Interviewer: What surface does this nanobody cover?

Designer: It covers a helix rich in acidic residues, and the neighbouring loop and strand residues, on a eukaryotic peptidyl-prolyl cis-trans isomerase. Each effect described comes from assessing a predicted interface, so structures and outcomes alike are computed, not measured.

Interviewer: Both chains are numbered sequentially, with no antibody scheme.

The target is: MSEVRASHLLVKHQGSRRPASWRDPEGAVITKRSKAAALDELEAYREQIESGAVTFADLAAKVSDCSSAKHGGDLGFFGPGKMQKAFEDGAFALQVGEMSGVIDSDSGVHIILRTA

The starting nanobody, our first reference, is: EVQLVESGGGLVQPGGSLRLSCAASGFTIEYNSVSWVRQAPGKGLEWIGRIRLSGSAIYNPSLKSLVTISRDNSKNTLYLQMNSLRAEDTATYYCARPGYRIGVPRTGLLGLAYWGQGTTVTVSS

The predicted pose of the binder on its target:
């Protein structure tokens, strides 16, 4: 297996490498969000997905701080060496349909769903 | 492999205090909302509370005044501090972690997938 397909939901915080996003282009919210607050927010999103109240894709489209939100968080297929190491390790460890725990990267904090 | 190991149980007199530990391996305690749960002899499971990723805790309202949940991320360990213990607090105490499965909601005990073997607390004269 040389590639996986995965989606992610990113919550940025004041420590993120680029503390702005499509939802917050000037970073007014992100630069004031502590990492602790981002972690709690991300866990609340994961709980909503786990409960079946929303799909991963629908929630990521509304709240993810990554431009992949436009496609429900979908990043398409990628192989080794294409993503940050923490993200790659998290994605490649999943079975299809499985959602990760928290992935901490320079971009912020993520959850990952492996779709293929 | 995900493992949780409780320790610190034993015999304690009524009114006494005890701190239980839950050593985690195979995952990072900081990034996982681990719960404490207890089961008194002949009774069902009772959820005590959990730690949020931020480090603050959420408690069963009926036990909130009796317990404090904390963690030490550098030791990958969760703690349960119990004070003013009574005979009715006699139980096996477990720590447990969610499975993070889509379609399995996390309400109280539901969704807890990885359990320790438990540590027994006996409150007796």
């Amino acid at each position: 297996m040389s590639e996986v397909r995965a989606s992610h939901l990113l919550v940025k915080h004041q420590g993120s490498r680029r503390p702005a996003s499509w939802r917050d282009p000037e970073g007014a919210v992100i630069t004031k969000r502590s990492k602790a607050a981002a972690l709690d927010e991300l866990e609340a999103y994961r709980e909503q997905i786990e409960s079946g109240a929303v799909t991963f894709a629908d929630l990521a489209a509304k709240v993810s701080d990554c431009s992949s939100a436009k496609h429900g968080g979908d990043l398409g297929f990628f192989g080794p060496g294409k993503m940050q190491k923490a993200f790659e390790d998290g994605a490649f460890a999943l079975q299809v349909g499985e959602m990760s725990g928290v992935i901490d990267s320079d971009s912020g904090v993520h959850i990952i769903l492996r779709t293929a | 492999e995900v493992q949780l190991v409780e320790s610190g149980g034993g015999l304690v007199q009524p009114g006494g205090s005890l701190r239980l530990s839950c050593a985690a391996s195979g995952f990072t305690i900081e990034y996982n909302s681990v719960s404490w749960v207890r089961q008194a002899p002949g009774k069902g499971l009772e959820w005590i509370g959990r730690i949020r990723l931020s480090g603050s805790a959420i408690y069963n309202p009926s036990l909130k005044s009796l317990v404090t949940i904390s963690r030490d991320n550098s030791k990958n360990t969760l703690y349960l501090q119990m004070n003013s213990l009574r005979a009715e607090d006699t139980a096996t105490y477990y720590c447990a972690r969610p499975g993070y499965r889509i379609g399995v909601p996390r309400t109280g005990l539901l969704g807890l997938a990885y359990w320790g073997q438990g540590t027994t607390v006996t409150v007796s004269s």

What does I29V do in the binder's CDR1?

Designer: It is predicted to weaken binding, so I29 stays. Neither side chain keeps a contact with the target. The mutant gains contacts elsewhere, including a salt bridge from binder R50 to target E43, so the contacts do not explain the result.

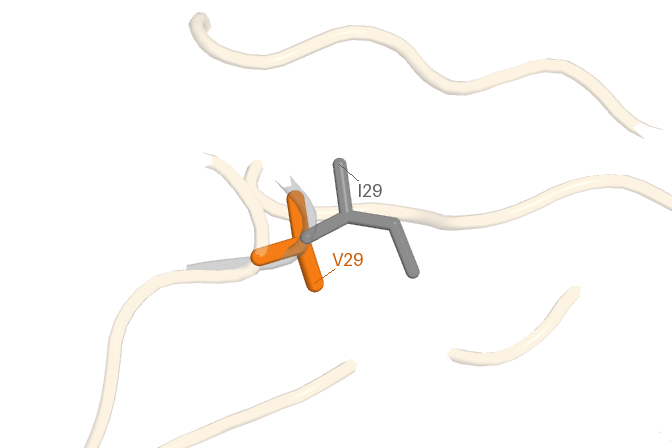
I29V has no target residue near enough to draw; close-ups show old side chains gray, new ones orange and target residues blue. Here and below, any dashes link polar atoms that lie close in one sampled model; a bond that most other predictions lack is treated as absent in the text.

Interviewer: What about I102T+G103F in CDR3?

Designer: This mutant is predicted to bind far more weakly and is dropped. In the reference, I102 rests against target I49 and M99, while G103 makes a backbone hydrogen bond with target E50. The mutant cannot be placed reliably. Phenylalanine may crowd a turn that suits glycine, but the two substitutions cannot be separated here.

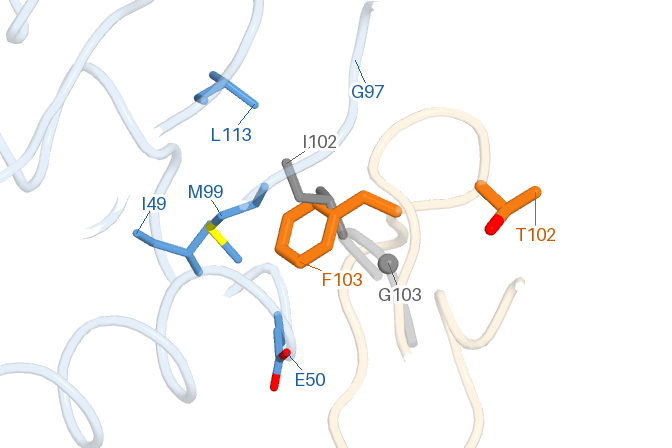
I102T+G103F with target I49, E50, G97, M99 and L113.

Interviewer: And G99K, in the same loop?

Designer: It is predicted to strengthen binding and becomes the reference. Glycine has no lasting target contact, and lysine only grazes target Q95 and E98. Some contacts elsewhere go, but binder Y31, L53 and Y100 gain backbone hydrogen bonds to target V102, E43 and M99, respectively. The benefit may lie in how the loops settle.

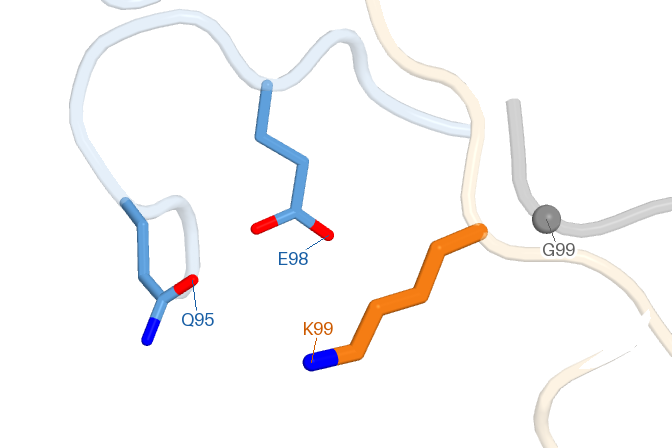
G99K with target Q95 and E98.

Interviewer: How does L53A+S54Y fare in CDR2?

Designer: Predicted binding is much weaker, so neither is kept. L53 lies against target L39 and E43, and S54 against A36, whereas the mutant has no dependable placement. Lost leucine packing or crowding by tyrosine could each be responsible.

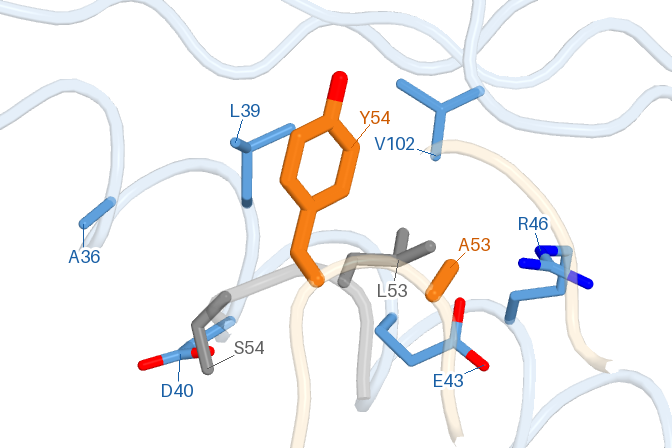
L53A+S54Y with target A36, L39, D40, E43, R46 and V102.

Interviewer: What happens with Y31D in CDR1?

Designer: The mutant is predicted to bind more weakly, and tyrosine stays. Y31 hydrogen-bonds to target K35 and D104 and leans on V102 and D104. Aspartate keeps only the backbone bond and packing with V102. It is probably too short to replace the ring, and its charge may sit poorly near D104.

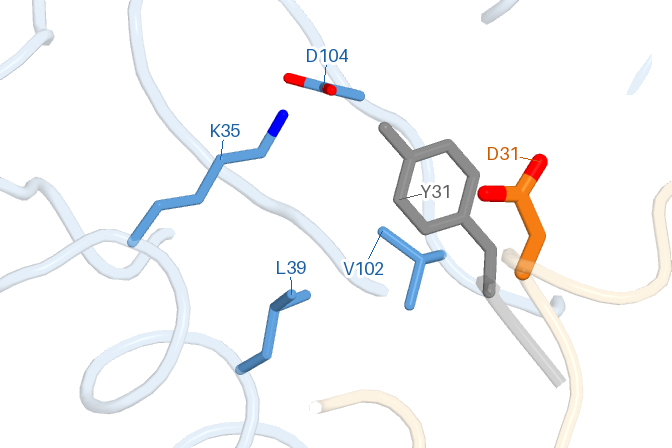
Y31D with target K35, L39, V102 and D104.

Interviewer: And Y31D+V104G, spanning CDR1 and CDR3?

Designer: The pair is predicted to weaken binding greatly and is discarded. Binder V104 normally shares a backbone hydrogen bond with target E50, but the mutant's contacts are too uncertain to read. Since Y31D alone costs less, glycine seems to add harm here, perhaps by loosening CDR3.

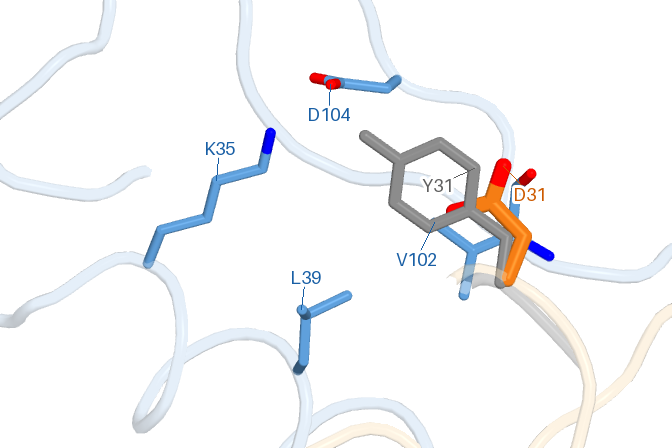
Y31D from this mutant, laid onto the reference pose, with target K35, L39, V102 and D104.

Interviewer: What does Y100E do in CDR3?

Designer: It is predicted to weaken binding sharply, so Y100 remains. The tyrosine spreads over target R46, M99, S100 and G101, with a backbone bond to M99. Glutamate could in principle pair with R46, yet no convincing arrangement emerges, suggesting that the broad ring matters more.

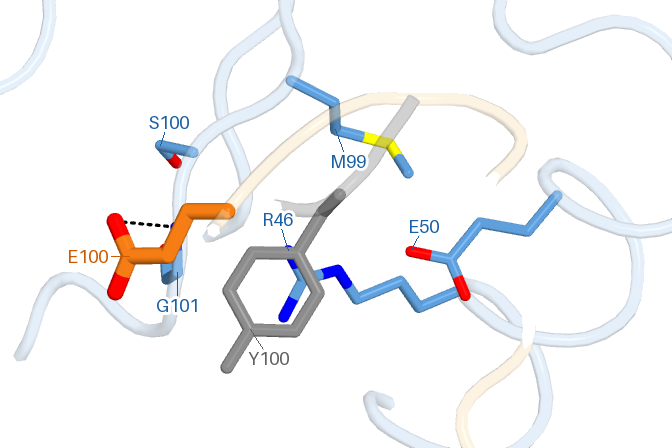
Y100E with target R46, E50, M99, S100 and G101.

Interviewer: How about I102F, further along that loop?

Designer: Far weaker binding is predicted, and the reference stands. I102 now touches target L113, while the mutant's position on the target is unresolved. Both side chains are hydrophobic, so the ring's size or shape is the likely problem.

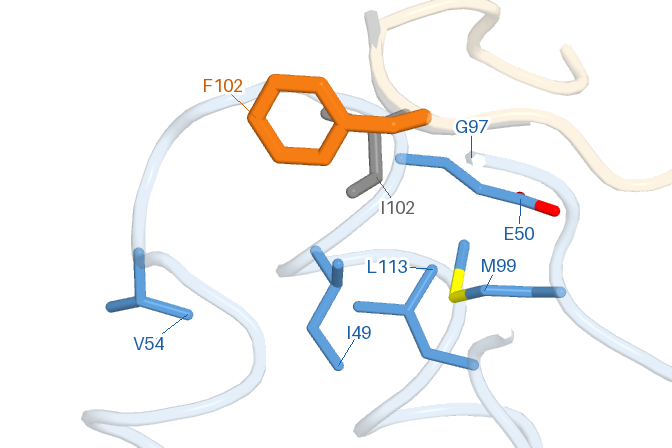
I102F with target I49, E50, V54, G97, M99 and L113.

Interviewer: And R50Y in CDR2?

Designer: That mutant is predicted to bind more weakly, so we keep arginine. R50 forms a salt bridge with target E47, which tyrosine hardly reaches. New contacts from binder R101 to target V96 and E98 apparently do not make up for the lost charge pair.

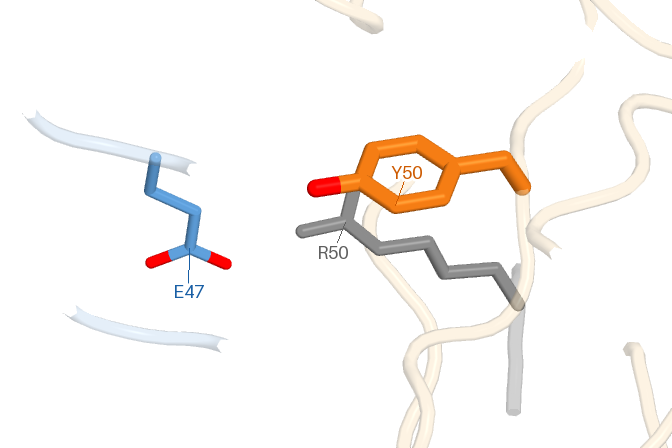
R50Y with target E47.

Interviewer: What comes of Y100Q in CDR3?

Designer: It is predicted to weaken binding severely and is set aside. Where tyrosine covers target R46 and M99 through G101, glutamine yields no trustworthy placement. Glutamine is neutral, so charge alone is unlikely to explain Y100E. Loss of the ring fits both results.

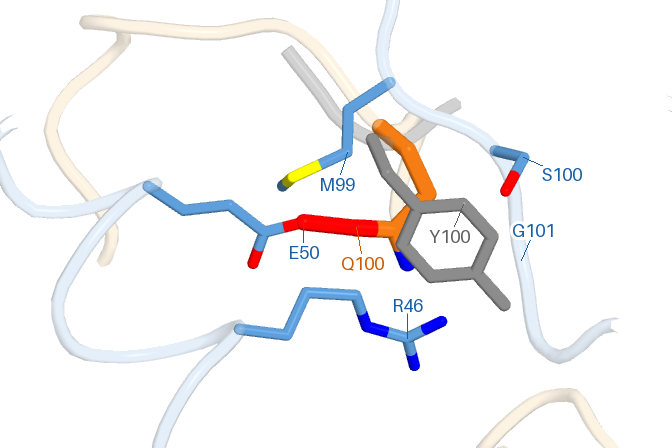
Y100Q with target R46, E50, M99, S100 and G101.

Interviewer: What about R106S, also in CDR3?

Designer: The mutant is predicted to bind more tightly and becomes the reference, carrying G99K with it. R106 forms salt bridges with target E47 and E50, but sits near the positive target R46. Serine hydrogen-bonds to E50 through both side chain and backbone. Binder T107 gains packing against target E47, though binder I102, V104 and P105 each lose a contact. Relief of repulsion may outweigh these losses and the missing salt bridges.

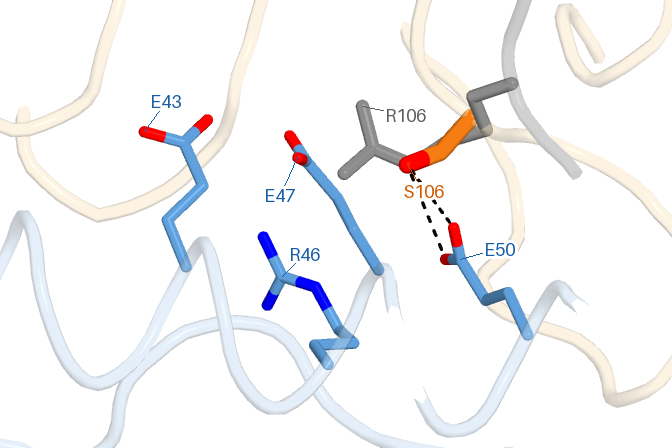
R106S with target E43, R46, E47 and E50.

Interviewer: How does R52F in CDR2 compare?

Designer: It is predicted to weaken binding, so R52 stays. Arginine only brushes target E43, whereas phenylalanine presses against it, and binder T107 loses its contact with target E47. Extra packing may be a poor exchange for positive charge beside an acidic helix.

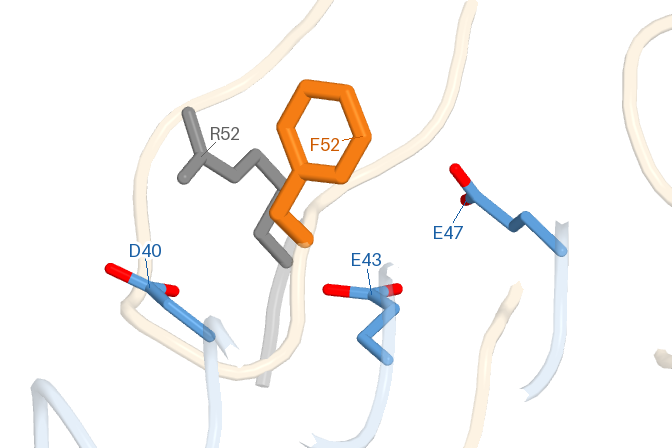
R52F with target D40, E43 and E47.

Interviewer: And R52I?

Designer: Weaker binding is again predicted, leaving the reference unchanged. Isoleucine skims target E43 much as arginine does, so direct contacts explain little. Both replacements remove a positive charge, which suggests that longer-range attraction matters.

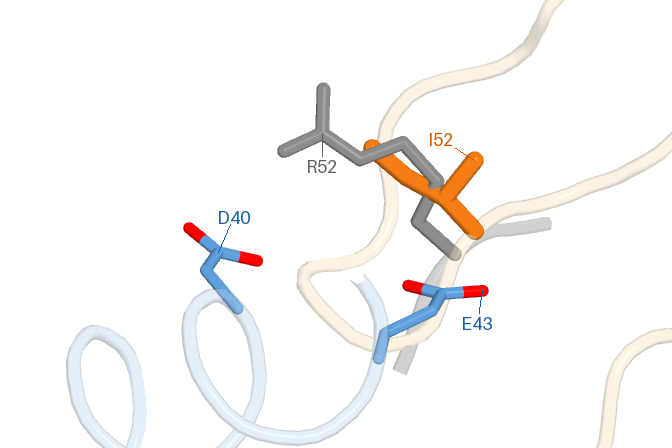
R52I with target D40 and E43.

Interviewer: What does Y31R do in CDR1?

Designer: This mutant is predicted to bind more weakly and is not kept. Arginine retains the contacts with target V102 and forms a salt bridge with D104. However, it loses tyrosine's packing against L39 and D104, and puts a like charge beside K35 in place of a hydrogen bond. With Y31D, this suggests that a patch bearing both charges suits a neutral, polar ring.

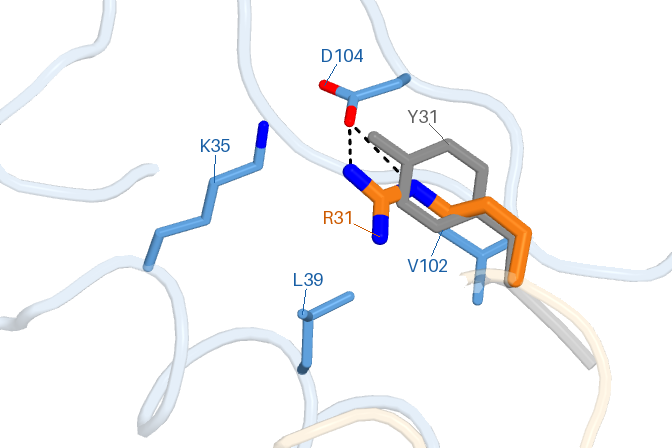
Y31R with target K35, L39, V102 and D104.

Interviewer: How about S54N+I102T, in CDR2 and CDR3?

Designer: Together they are predicted to strengthen binding, and both are kept. N54 preserves serine's hydrogen bond to target D40 but loses contact with A36. Where I102 touches target I49 in this reference, T102 nestles among I49, M99 and L113 and makes a backbone bond with G97. Binder G103 and V104 gain backbone bonds to target I49 and E50, and binder R52 gains a salt bridge to E43, while binder S106 and T107 each lose a contact.

Neither substitution can take sole credit. The result does point toward G103F as the trouble in I102T+G103F, although the backgrounds differ.

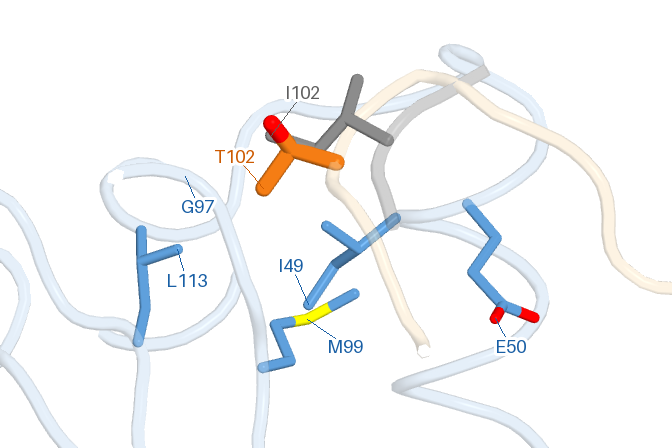
I102T with target I49, E50, G97, M99 and L113.

Interviewer: Which design is best overall?

Designer: It is S54N+G99K+I102T+R106S, which has a confidently modelled interface and is predicted to bind far more tightly than the start.

Its sequence is: EVQLVESGGGLVQPGGSLRLSCAASGFTIEYNSVSWVRQAPGKGLEWIGRIRLNGSAIYNPSLKSLVTISRDNSKNTLYLQMNSLRAEDTATYYCARPKYRTGVPSTGLLGLAYWGQGTTVTVSS

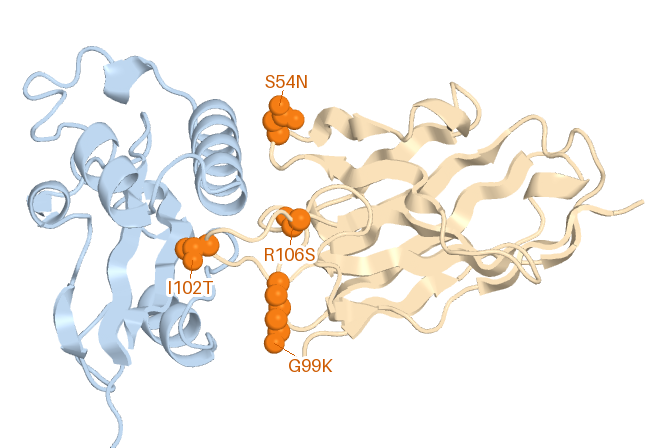
The whole final complex, with the target pale blue, the binder pale orange and side chains that differ from the start as orange spheres.

Interviewer: So what does this target want from a binder?

Designer: The predictions favor two binder tyrosines: Y31 against target K35, L39, V102 and D104, and Y100 across target R46 and M99 through G101. Facing the helix's D40, E43 and E47, they favor arginines at binder positions 50 and 52, with L53 retained and a small hydrogen-bonding residue at 54.

In CDR3, they favor lysine over glycine at 99, near target Q95 and E98, and serine over arginine at 106, near target R46. A compact, branched residue at 102, followed by G103 and V104, suits a stretch that bonds to the target through its backbone.

They disfavor removing either tyrosine ring, putting an aromatic residue at 102 or probably 103, and adding a salt bridge without checking for a like charge next door.